The target was a glutaredoxin from a Gammaproteobacteria bacterium: MEKHQLYYFSGCPYCIIVRLTLWWLGLKMPLRDILSHPENNAELIAGGGKSQVPCLRIEDDKGEVRWMYESIEIIQYLKSELS

The starting binder was a nanobody, numbered here straight along its chain: QVQLVESGGGPVEAGGSLRLSCAASGRTSNIIAMAWFRQAPGKEREFLSVLDWRDGSTSIADSVKGRFTMSRDPAKITVYLQMNGLKPEDTAVYYCAAYSGYDNSYYGNIYIEQDWGQGTQVTVSS

Predicted structure:
């Protein structure tokens, strides 16, 4: 089972769309605010390479991590793979 | 780059109040949020409050809720931290941060650039 975390900030319009998608689909995952918690931003940069949000962190069963930055791709992934 | 200058720190007796100010200058047109943090000696930097620059709404850390209030003067591109009921545990260097946001419509995301002030010392004595 894959583990998912969403990196975001609350006023971000693209982040809002992804979070509404999660709500609509009944999906839950940890939400990592990058403005109030600079360590979340540091993790995002170190792992994904960019301070850009929304970003979905996907960890597979082997512990390998994928960082998905495109909000439309994130929405499609949530609909097709998790719902 | 955004330059940030904090002011209003200093010594204060327990139970007292202080108002910190942070004025932003430079490339301020893309600021999307400003925030207050603090760092006490030997401790990690602690989030206190963030203000969304579009609508002025604020979020306050639970540890200081009811005692600290964040506000702004948009004409001066300045944020304030009103600190009431100060305790010796509030002794720290207080930092202002600014977040600049850049839309990337190709990816449908926002790139964030963060700038920090040099900080202002608050010392609360009993």
């Amino acid at each position: 089972m894959e583990k998912h975390q969403l990196y975001y900030f609350s006023g971000c319009p693209y982040c809002i769309i992804v979070r509404l998608t999660l709500w609509w689909l009944g999906l839950k995952m940890p939400l990592r605010d990058i403005l109030s918690h600079p360590e979340n931003n540091a993790e995002l940069i170190a792992g994904g390479g960019k301070s850009q949000v929304p970003c979905l962190r996907i960890e597979d069963d082997k512990g390998e991590v994928r960082w998905m930055y495109e909000s439309i791709e994130i929405i499609q992934y949530l609909k097709s793979e998790l719902s | 780059q955004v330059q940030l200058v904090e002011s209003g720190g200093g010594p204060v007796e327990a139970g007292g109040s202080l108002r910190l100010s942070c004025a932003a200058s430079g490339r301020t047109s893309n600021i999307i949020a400003m925030a207050w943090f603090r760092q006490a000696p030997g401790k990690e930097r602690e989030f206190l409050s963030v203000l969304d620059w579009r609508d002025g709404s604020t979020s306050i850390a639970d540890s200081v809720k009811g005692r600290f209030t964040m506000s702004r003067d948009p004409a001066k591109i300045t944020v304030y931290l009103q600190m009431n009921g100060l305790k010796p545990e509030d002794t720290a260097v207080y930092y202002c941060a600014a977040y600049s946001g850049y839309d990337n419509s190709y990816y449908g995301n926002i790139y964030i650039e963060q700038d920090w002030g040099q900080g202002t010392q608050v010392t609360v004595s009993s």

Every structure and binding outcome that follows was predicted by computer, not measured.

We begin with N109D, in the binder's CDR3 loop. N109 lay against target Q52 and hydrogen-bonded to it and to the backbone of target Y69. The N109D variant showed essentially unchanged predicted binding. The aspartate kept the Q52 interactions and reached target E70, but the Y69 bond went, as did binder Y111's contact with Q52. Gains and losses may have cancelled, and the starting sequence remained the working design.

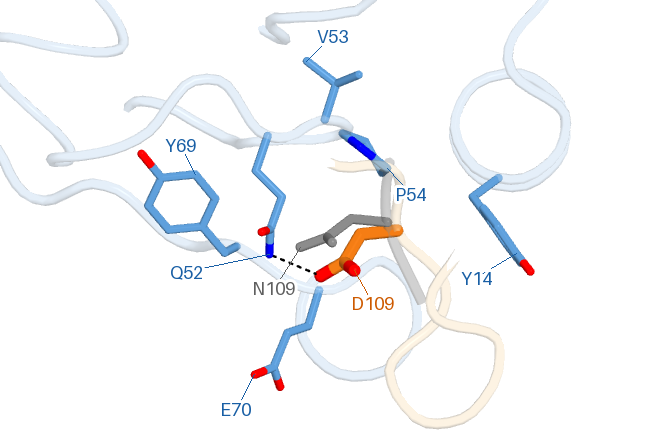
N109D near target Q52, Y69 and E70, with the old side chain gray, the new one orange and target residues blue. Here and below, any dashes link polar atoms that lie close in one sampled model; the text counts only contacts that most of the models share.

Next came Y111F with I112L, also in CDR3. Y111 rested on target Q52, while I112 touched target F9 and paired its backbone with that of target S51. The modelled interaction suffered badly. No reliable bound arrangement emerged, so there were no contacts to explain the drop, and neither of these conservative edits could be singled out.

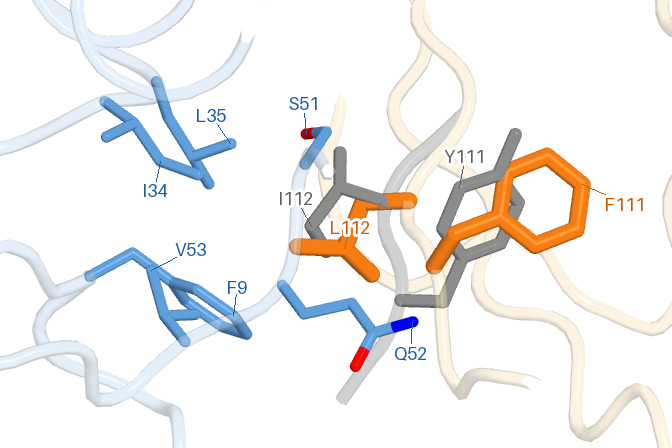
Y111F and I112L overlaid on the earlier pose, near target F9, S51 and Q52.

Another CDR3 pair was Y99K with G108D. Y99 leaned on target L35, and the backbone of G108 hydrogen-bonded to target S71. This binder was predicted to bind far more loosely, and it could not be placed with confidence. New charges at close contacts may have been costly, though each edit's share was unknown.

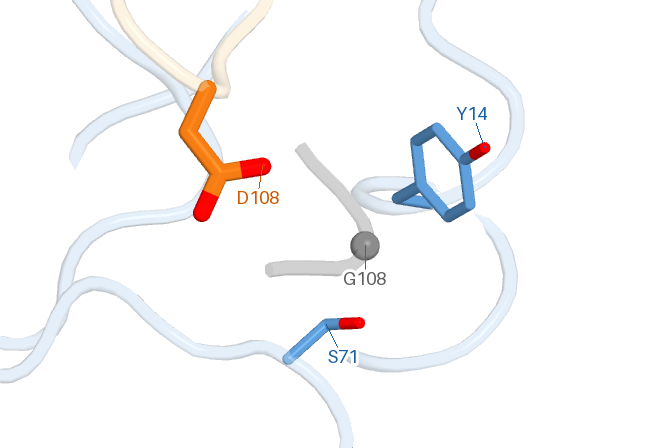
G108D overlaid on the earlier pose, beside target Y14 and S71.

N109Y returned to the asparagine that bonded to target Q52 and the Y69 backbone. With this edit, the binder held the target more firmly in the prediction. The tyrosine gave up those hydrogen bonds and lay against target Q52 and E70. Nearby, binder S105 met target Y14, and binder Y107 gained a backbone bond with target I72. Aspartate had also touched Q52 and E70 without benefit, so the gain probably came from the broad ring and a better-seated loop. N109Y entered the working design.

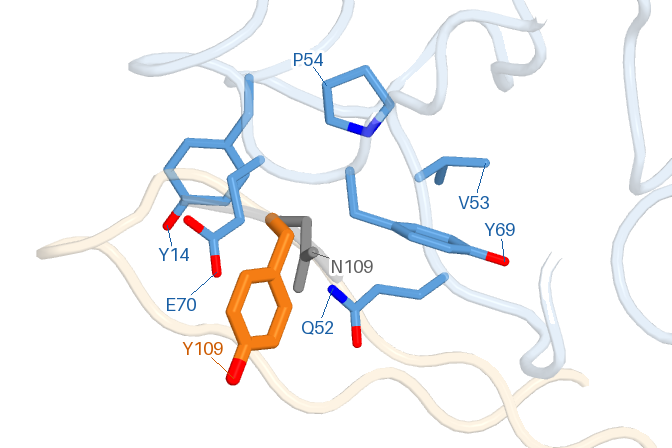
N109Y among target Q52, Y69 and E70.

Y109L then replaced that ring, which spanned target Q52 and E70, with a branched aliphatic side chain. Computed affinity worsened sharply. Leucine touched only Q52, and the newly gained contacts of binder S105 and Y107 disappeared. Hydrophobicity alone was apparently insufficient on this polar patch, where tyrosine offered more reach, a flat face and a hydroxyl.

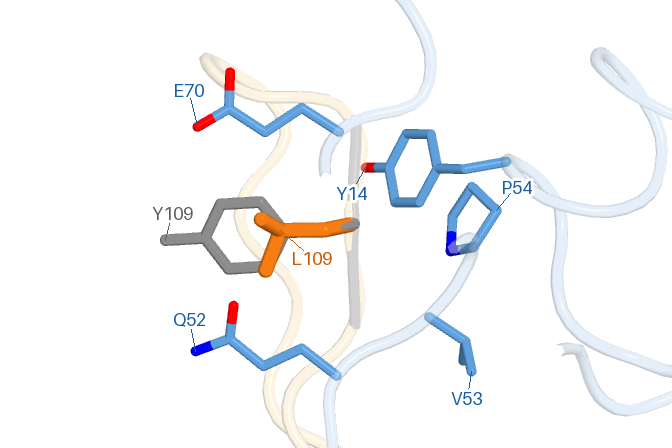
Y109L with target Q52, V53 and E70.

The next variant combined G108D and I112V. The glycine's backbone bonded to target S71, and the isoleucine engaged target F9 and the S51 backbone. This variant showed poorer predicted binding. V112 kept those partners and added target I34, while D108 touched target Y14 and still bonded to S71. However, the backbone pairing of binder residues 107 and 108 with target S71 and I72 was lost, despite new contacts elsewhere. A side chain at 108 may have distorted the loop, but the edits were not separated.

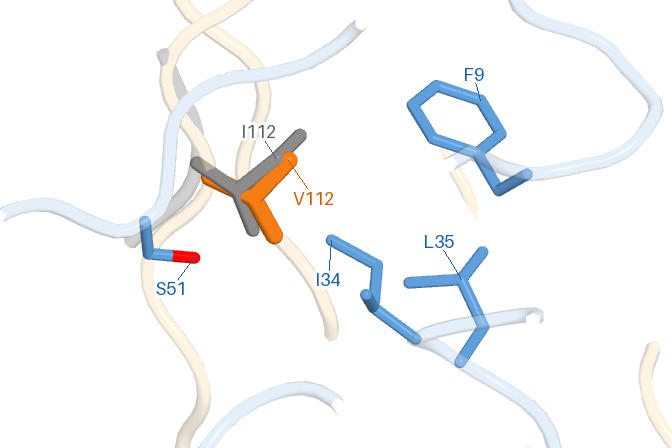
I112V beside target F9, I34 and S51.

Consider Y99F, which removed just a hydroxyl. In the working design, Y99 lay against target L35 and hydrogen-bonded to its backbone. The predicted interaction suffered greatly. The binder adopted a different pose, with F99 against target I16, I17 and L20. The hydroxyl may have helped specify the original placement, although its bond did not appear in every model containing Y99.

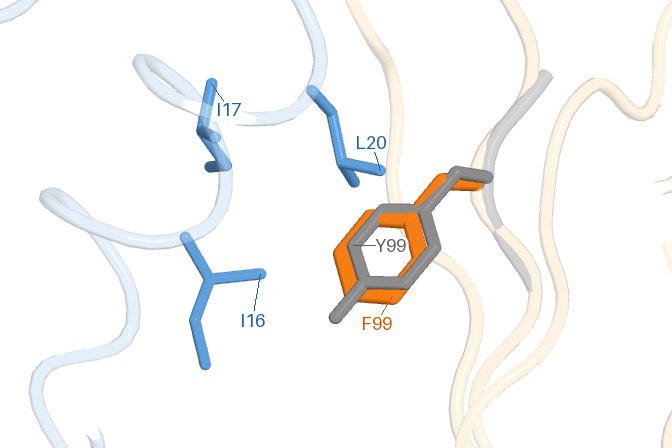
Y99F near target I16, I17 and L20, with the old binder overlaid on the new pose.

D103W and Q114M arrived together in CDR3. D103 touched and hydrogen-bonded to target Y14, whereas Q114 had no consistent target partner. This binder was expected to bind more tightly. W103 lay against Y14 without the hydrogen bond, binder S105 lost its Y14 contact, and M114 found no lasting partner either. Packing between aromatic rings was a plausible explanation, though an indirect contribution from methionine could not be excluded. Both edits joined N109Y in the working design.

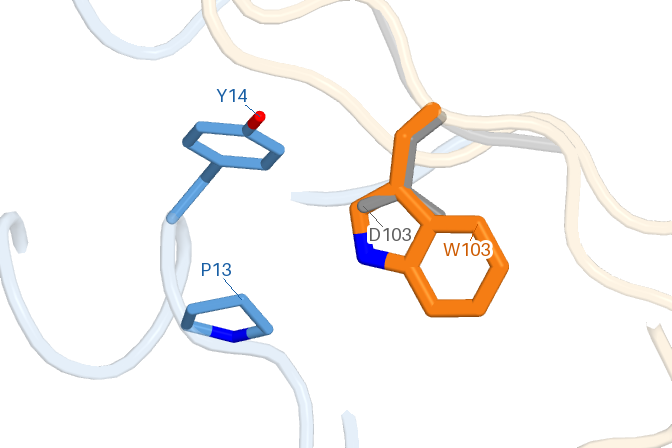
D103W beside target P13 and Y14.

Y111N put a small amide in place of the ring resting on target Q52. With it, the modelled binder held the target far less firmly. N111 made a backbone bond with target S51 but no longer packed against Q52, and the pose shifted. Some contacts formed, but binder F47 left target P38, binder V50 left target S36, and binder Y107 lost its bond to target S71. The tyrosine seemed to brace the interface well beyond its own contact.

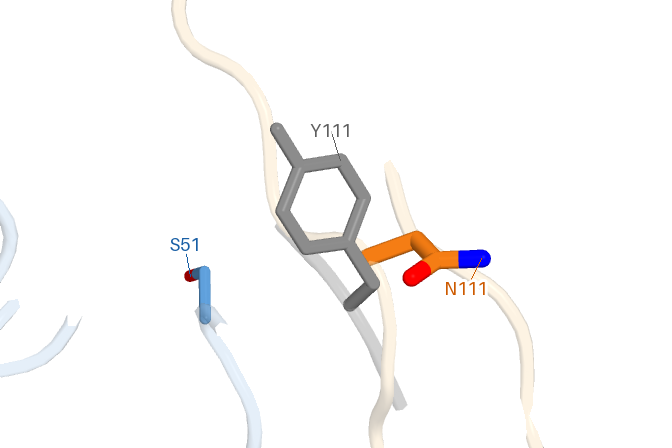
Y111N and target S51, with the old binder overlaid on the new pose.

Then came D52L in CDR2, alongside the reversal Y109N. D52 only grazed target S10 and G11, while Y109 covered target Q52 and E70. Predicted affinity fell steeply. The binder moved, bringing L52 against target W23 and leaving N109 just within reach of target K79, and backbone bonds to target S71 and I72 were lost. Undoing a helpful edit probably contributed, but asparagine had supported the starting pose, so leucine may have mattered too.

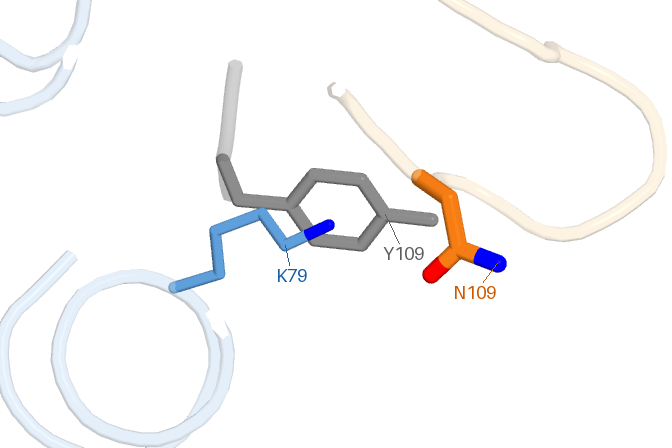
Y109N and target K79, with the old binder overlaid on the new pose.

Y106L changed a CDR3 tyrosine that merely brushed target I72. The variant showed about the same computed binding. Leucine made the same marginal contact, suggesting that this ring contributed little to the interface. The working design kept Y106.

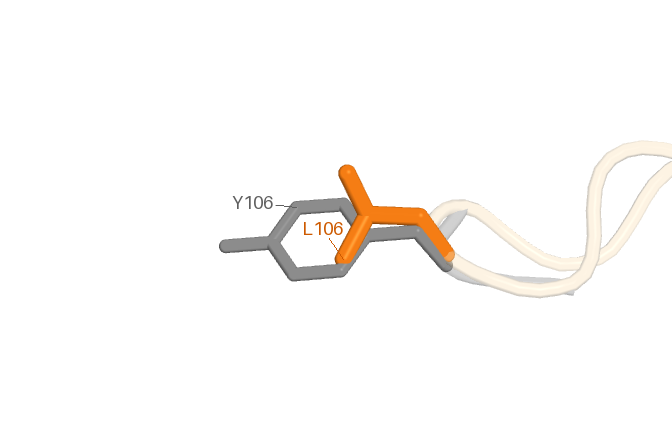
Y106L, with no target residue near enough to be drawn.

D52Y was paired with I110S. D52 sat at the fringe of target S10 and G11, while I110, in CDR3, nestled among target F9, C12 and Y14 and paired its backbone with target V53. The interaction was predicted to suffer severely. Y52 contacted target S10 and L35 and hydrogen-bonded to target D33 and the S36 backbone. S110 kept F9 and V53 but lost C12 and Y14, and binder Y107 lost its backbone bonds. A small polar residue probably filled this hydrophobic site poorly, although the bulky Y52 could also have displaced the loop.

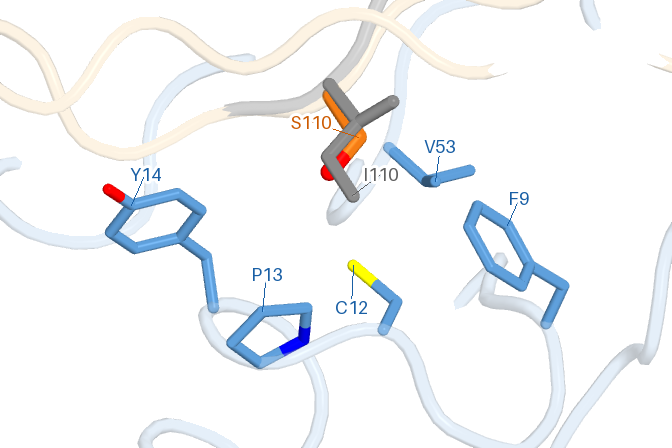
I110S among target F9, C12, Y14 and V53.

G108R, on its own, placed a long, positive side chain where glycine's backbone bonded to target S71. This binder was computed to bind much more loosely. Arginine reached target Y14 and I72 and retained a bond to S71, but the backbone pairing of binder residues 107 and 108 broke, and binder Y109 left target E70. The same pairing had gone with aspartate here, which pointed to a need for glycine's small size or flexibility, whatever the replacement's charge.

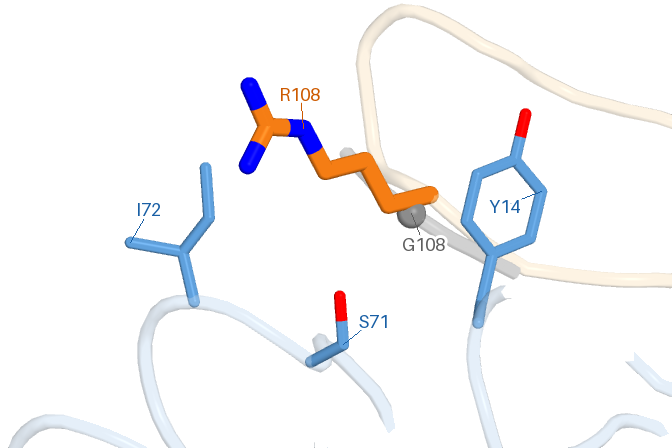
G108R beside target Y14, S71 and I72.

S59T, in CDR2, came with I110V. S59 skimmed target S36, and I110 occupied the site formed by target F9, C12 and Y14. With these edits, the binder held the target about as firmly in the model. T59 settled against S36. V110 lost C12 but kept F9, Y14 and the backbone bond to target V53, while binder W103 and I112 picked up target P13 and I34, respectively. Valine apparently preserved enough hydrophobic surface, unless the added contacts masked a cost. Neither edit was carried forward.

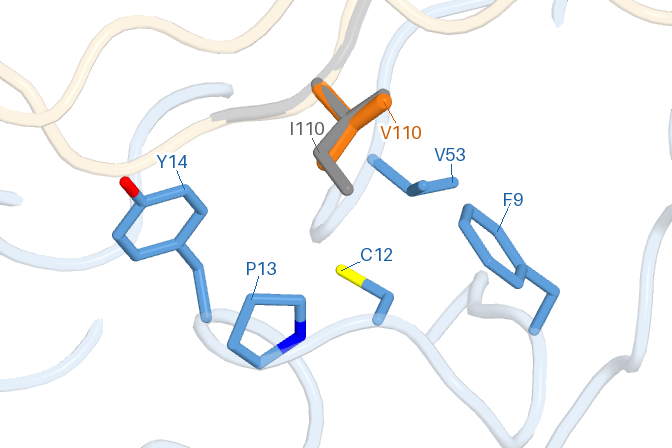
I110V with target F9, C12, Y14 and V53.

R54Q removed a positive charge from CDR2, where the arginine had only glancing contact with target G11. Predicted affinity was roughly maintained. Glutamine was just as peripheral, so the charge seemed to matter little, and the working design retained R54.

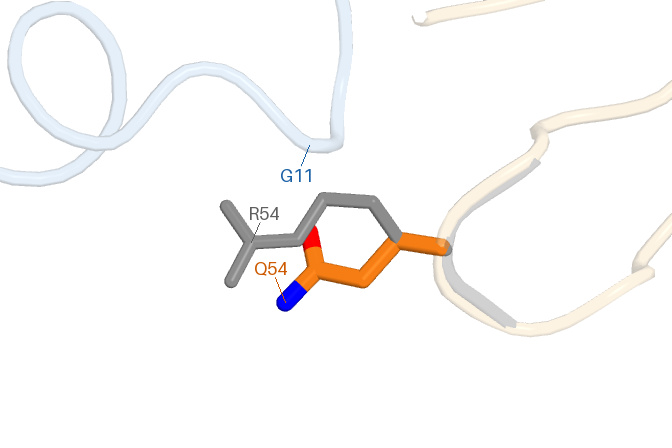
R54Q next to target G11.

Y99W and Y109F exchanged the tyrosines for other aromatic residues. Y99 rested on target L35, and Y109 on target Q52 and E70. The variant showed far poorer predicted binding. It yielded no dependable pose from which to read contacts. Losing tyrosine at 99 fitted the earlier setbacks there, but the effect of removing the hydroxyl at 109 remained unresolved.

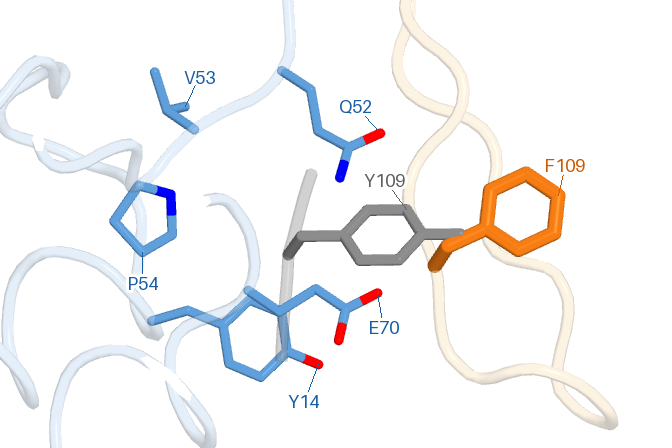
Y109F overlaid on the earlier pose, near target Q52 and E70.

N104I was combined with Y111G, both in CDR3. N104 scarcely reached target Y14, while Y111 lay against target Q52. The computed interaction suffered heavily. The binder's placement was too uncertain to interpret. Removing the side chain at 111 was a likely cause, given Y111N, though isoleucine at 104 was never examined alone.

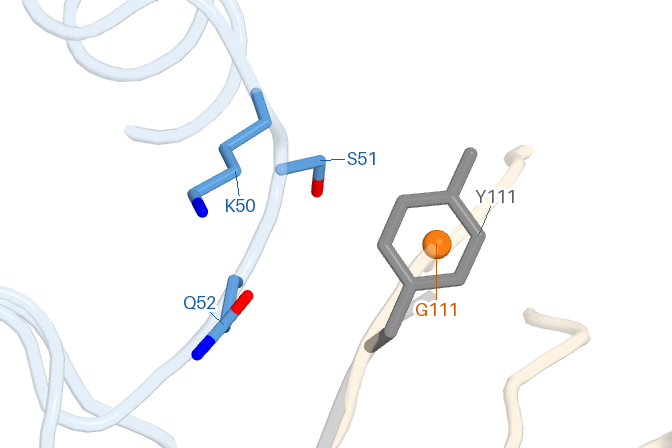
Y111G overlaid on the earlier pose, near target K50, S51 and Q52.

The best design overall carried D103W, N109Y and Q114M. It had a confidently modelled interface and was predicted to bind far better than the starting nanobody.

Its sequence was: QVQLVESGGGPVEAGGSLRLSCAASGRTSNIIAMAWFRQAPGKEREFLSVLDWRDGSTSIADSVKGRFTMSRDPAKITVYLQMNGLKPEDTAVYYCAAYSGYWNSYYGYIYIEMDWGQGTQVTVSS

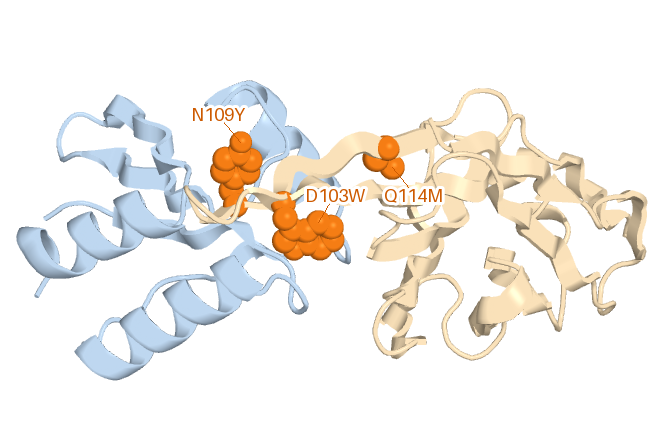
The whole final complex, with the target pale blue, the binder pale orange and the side chains changed from the start as orange spheres.

So what did this target want from a binder? The predictions favored a CDR3 whose backbone paired with the target's: binder Y107 and G108 with target S71 and I72, binder I110 with target V53, and binder I112 with target S51. Along that stretch, they favored glycine at 108, tyrosine at 109 across target Q52 and E70, and tyrosine at 111 against Q52. They also favored a branched hydrophobic residue at 110, isoleucine or perhaps valine, against target F9 and Y14. Isoleucine stayed at 112, where alternatives appeared only in pairs that fared worse.

Around this core, the predictions favored tyrosine at 99 on target L35, and tryptophan at 103 on target Y14, the latter seen only together with M114. Binder I32 added contact with target F9, and binder F37, F47 and V50 covered the patch of target L35, S36 and P38, though none of these binder positions was varied. Binder positions 54 and 106, and probably 59, tolerated the changes tried.

The predictions argued against replacing the binder's Y99 or Y111, adding a charged side chain at 108, putting leucine at 109 and, less certainly, making 110 small and polar. Every variant seen to lose a backbone bond from binder Y107 was predicted to bind worse, whatever contacts it gained elsewhere.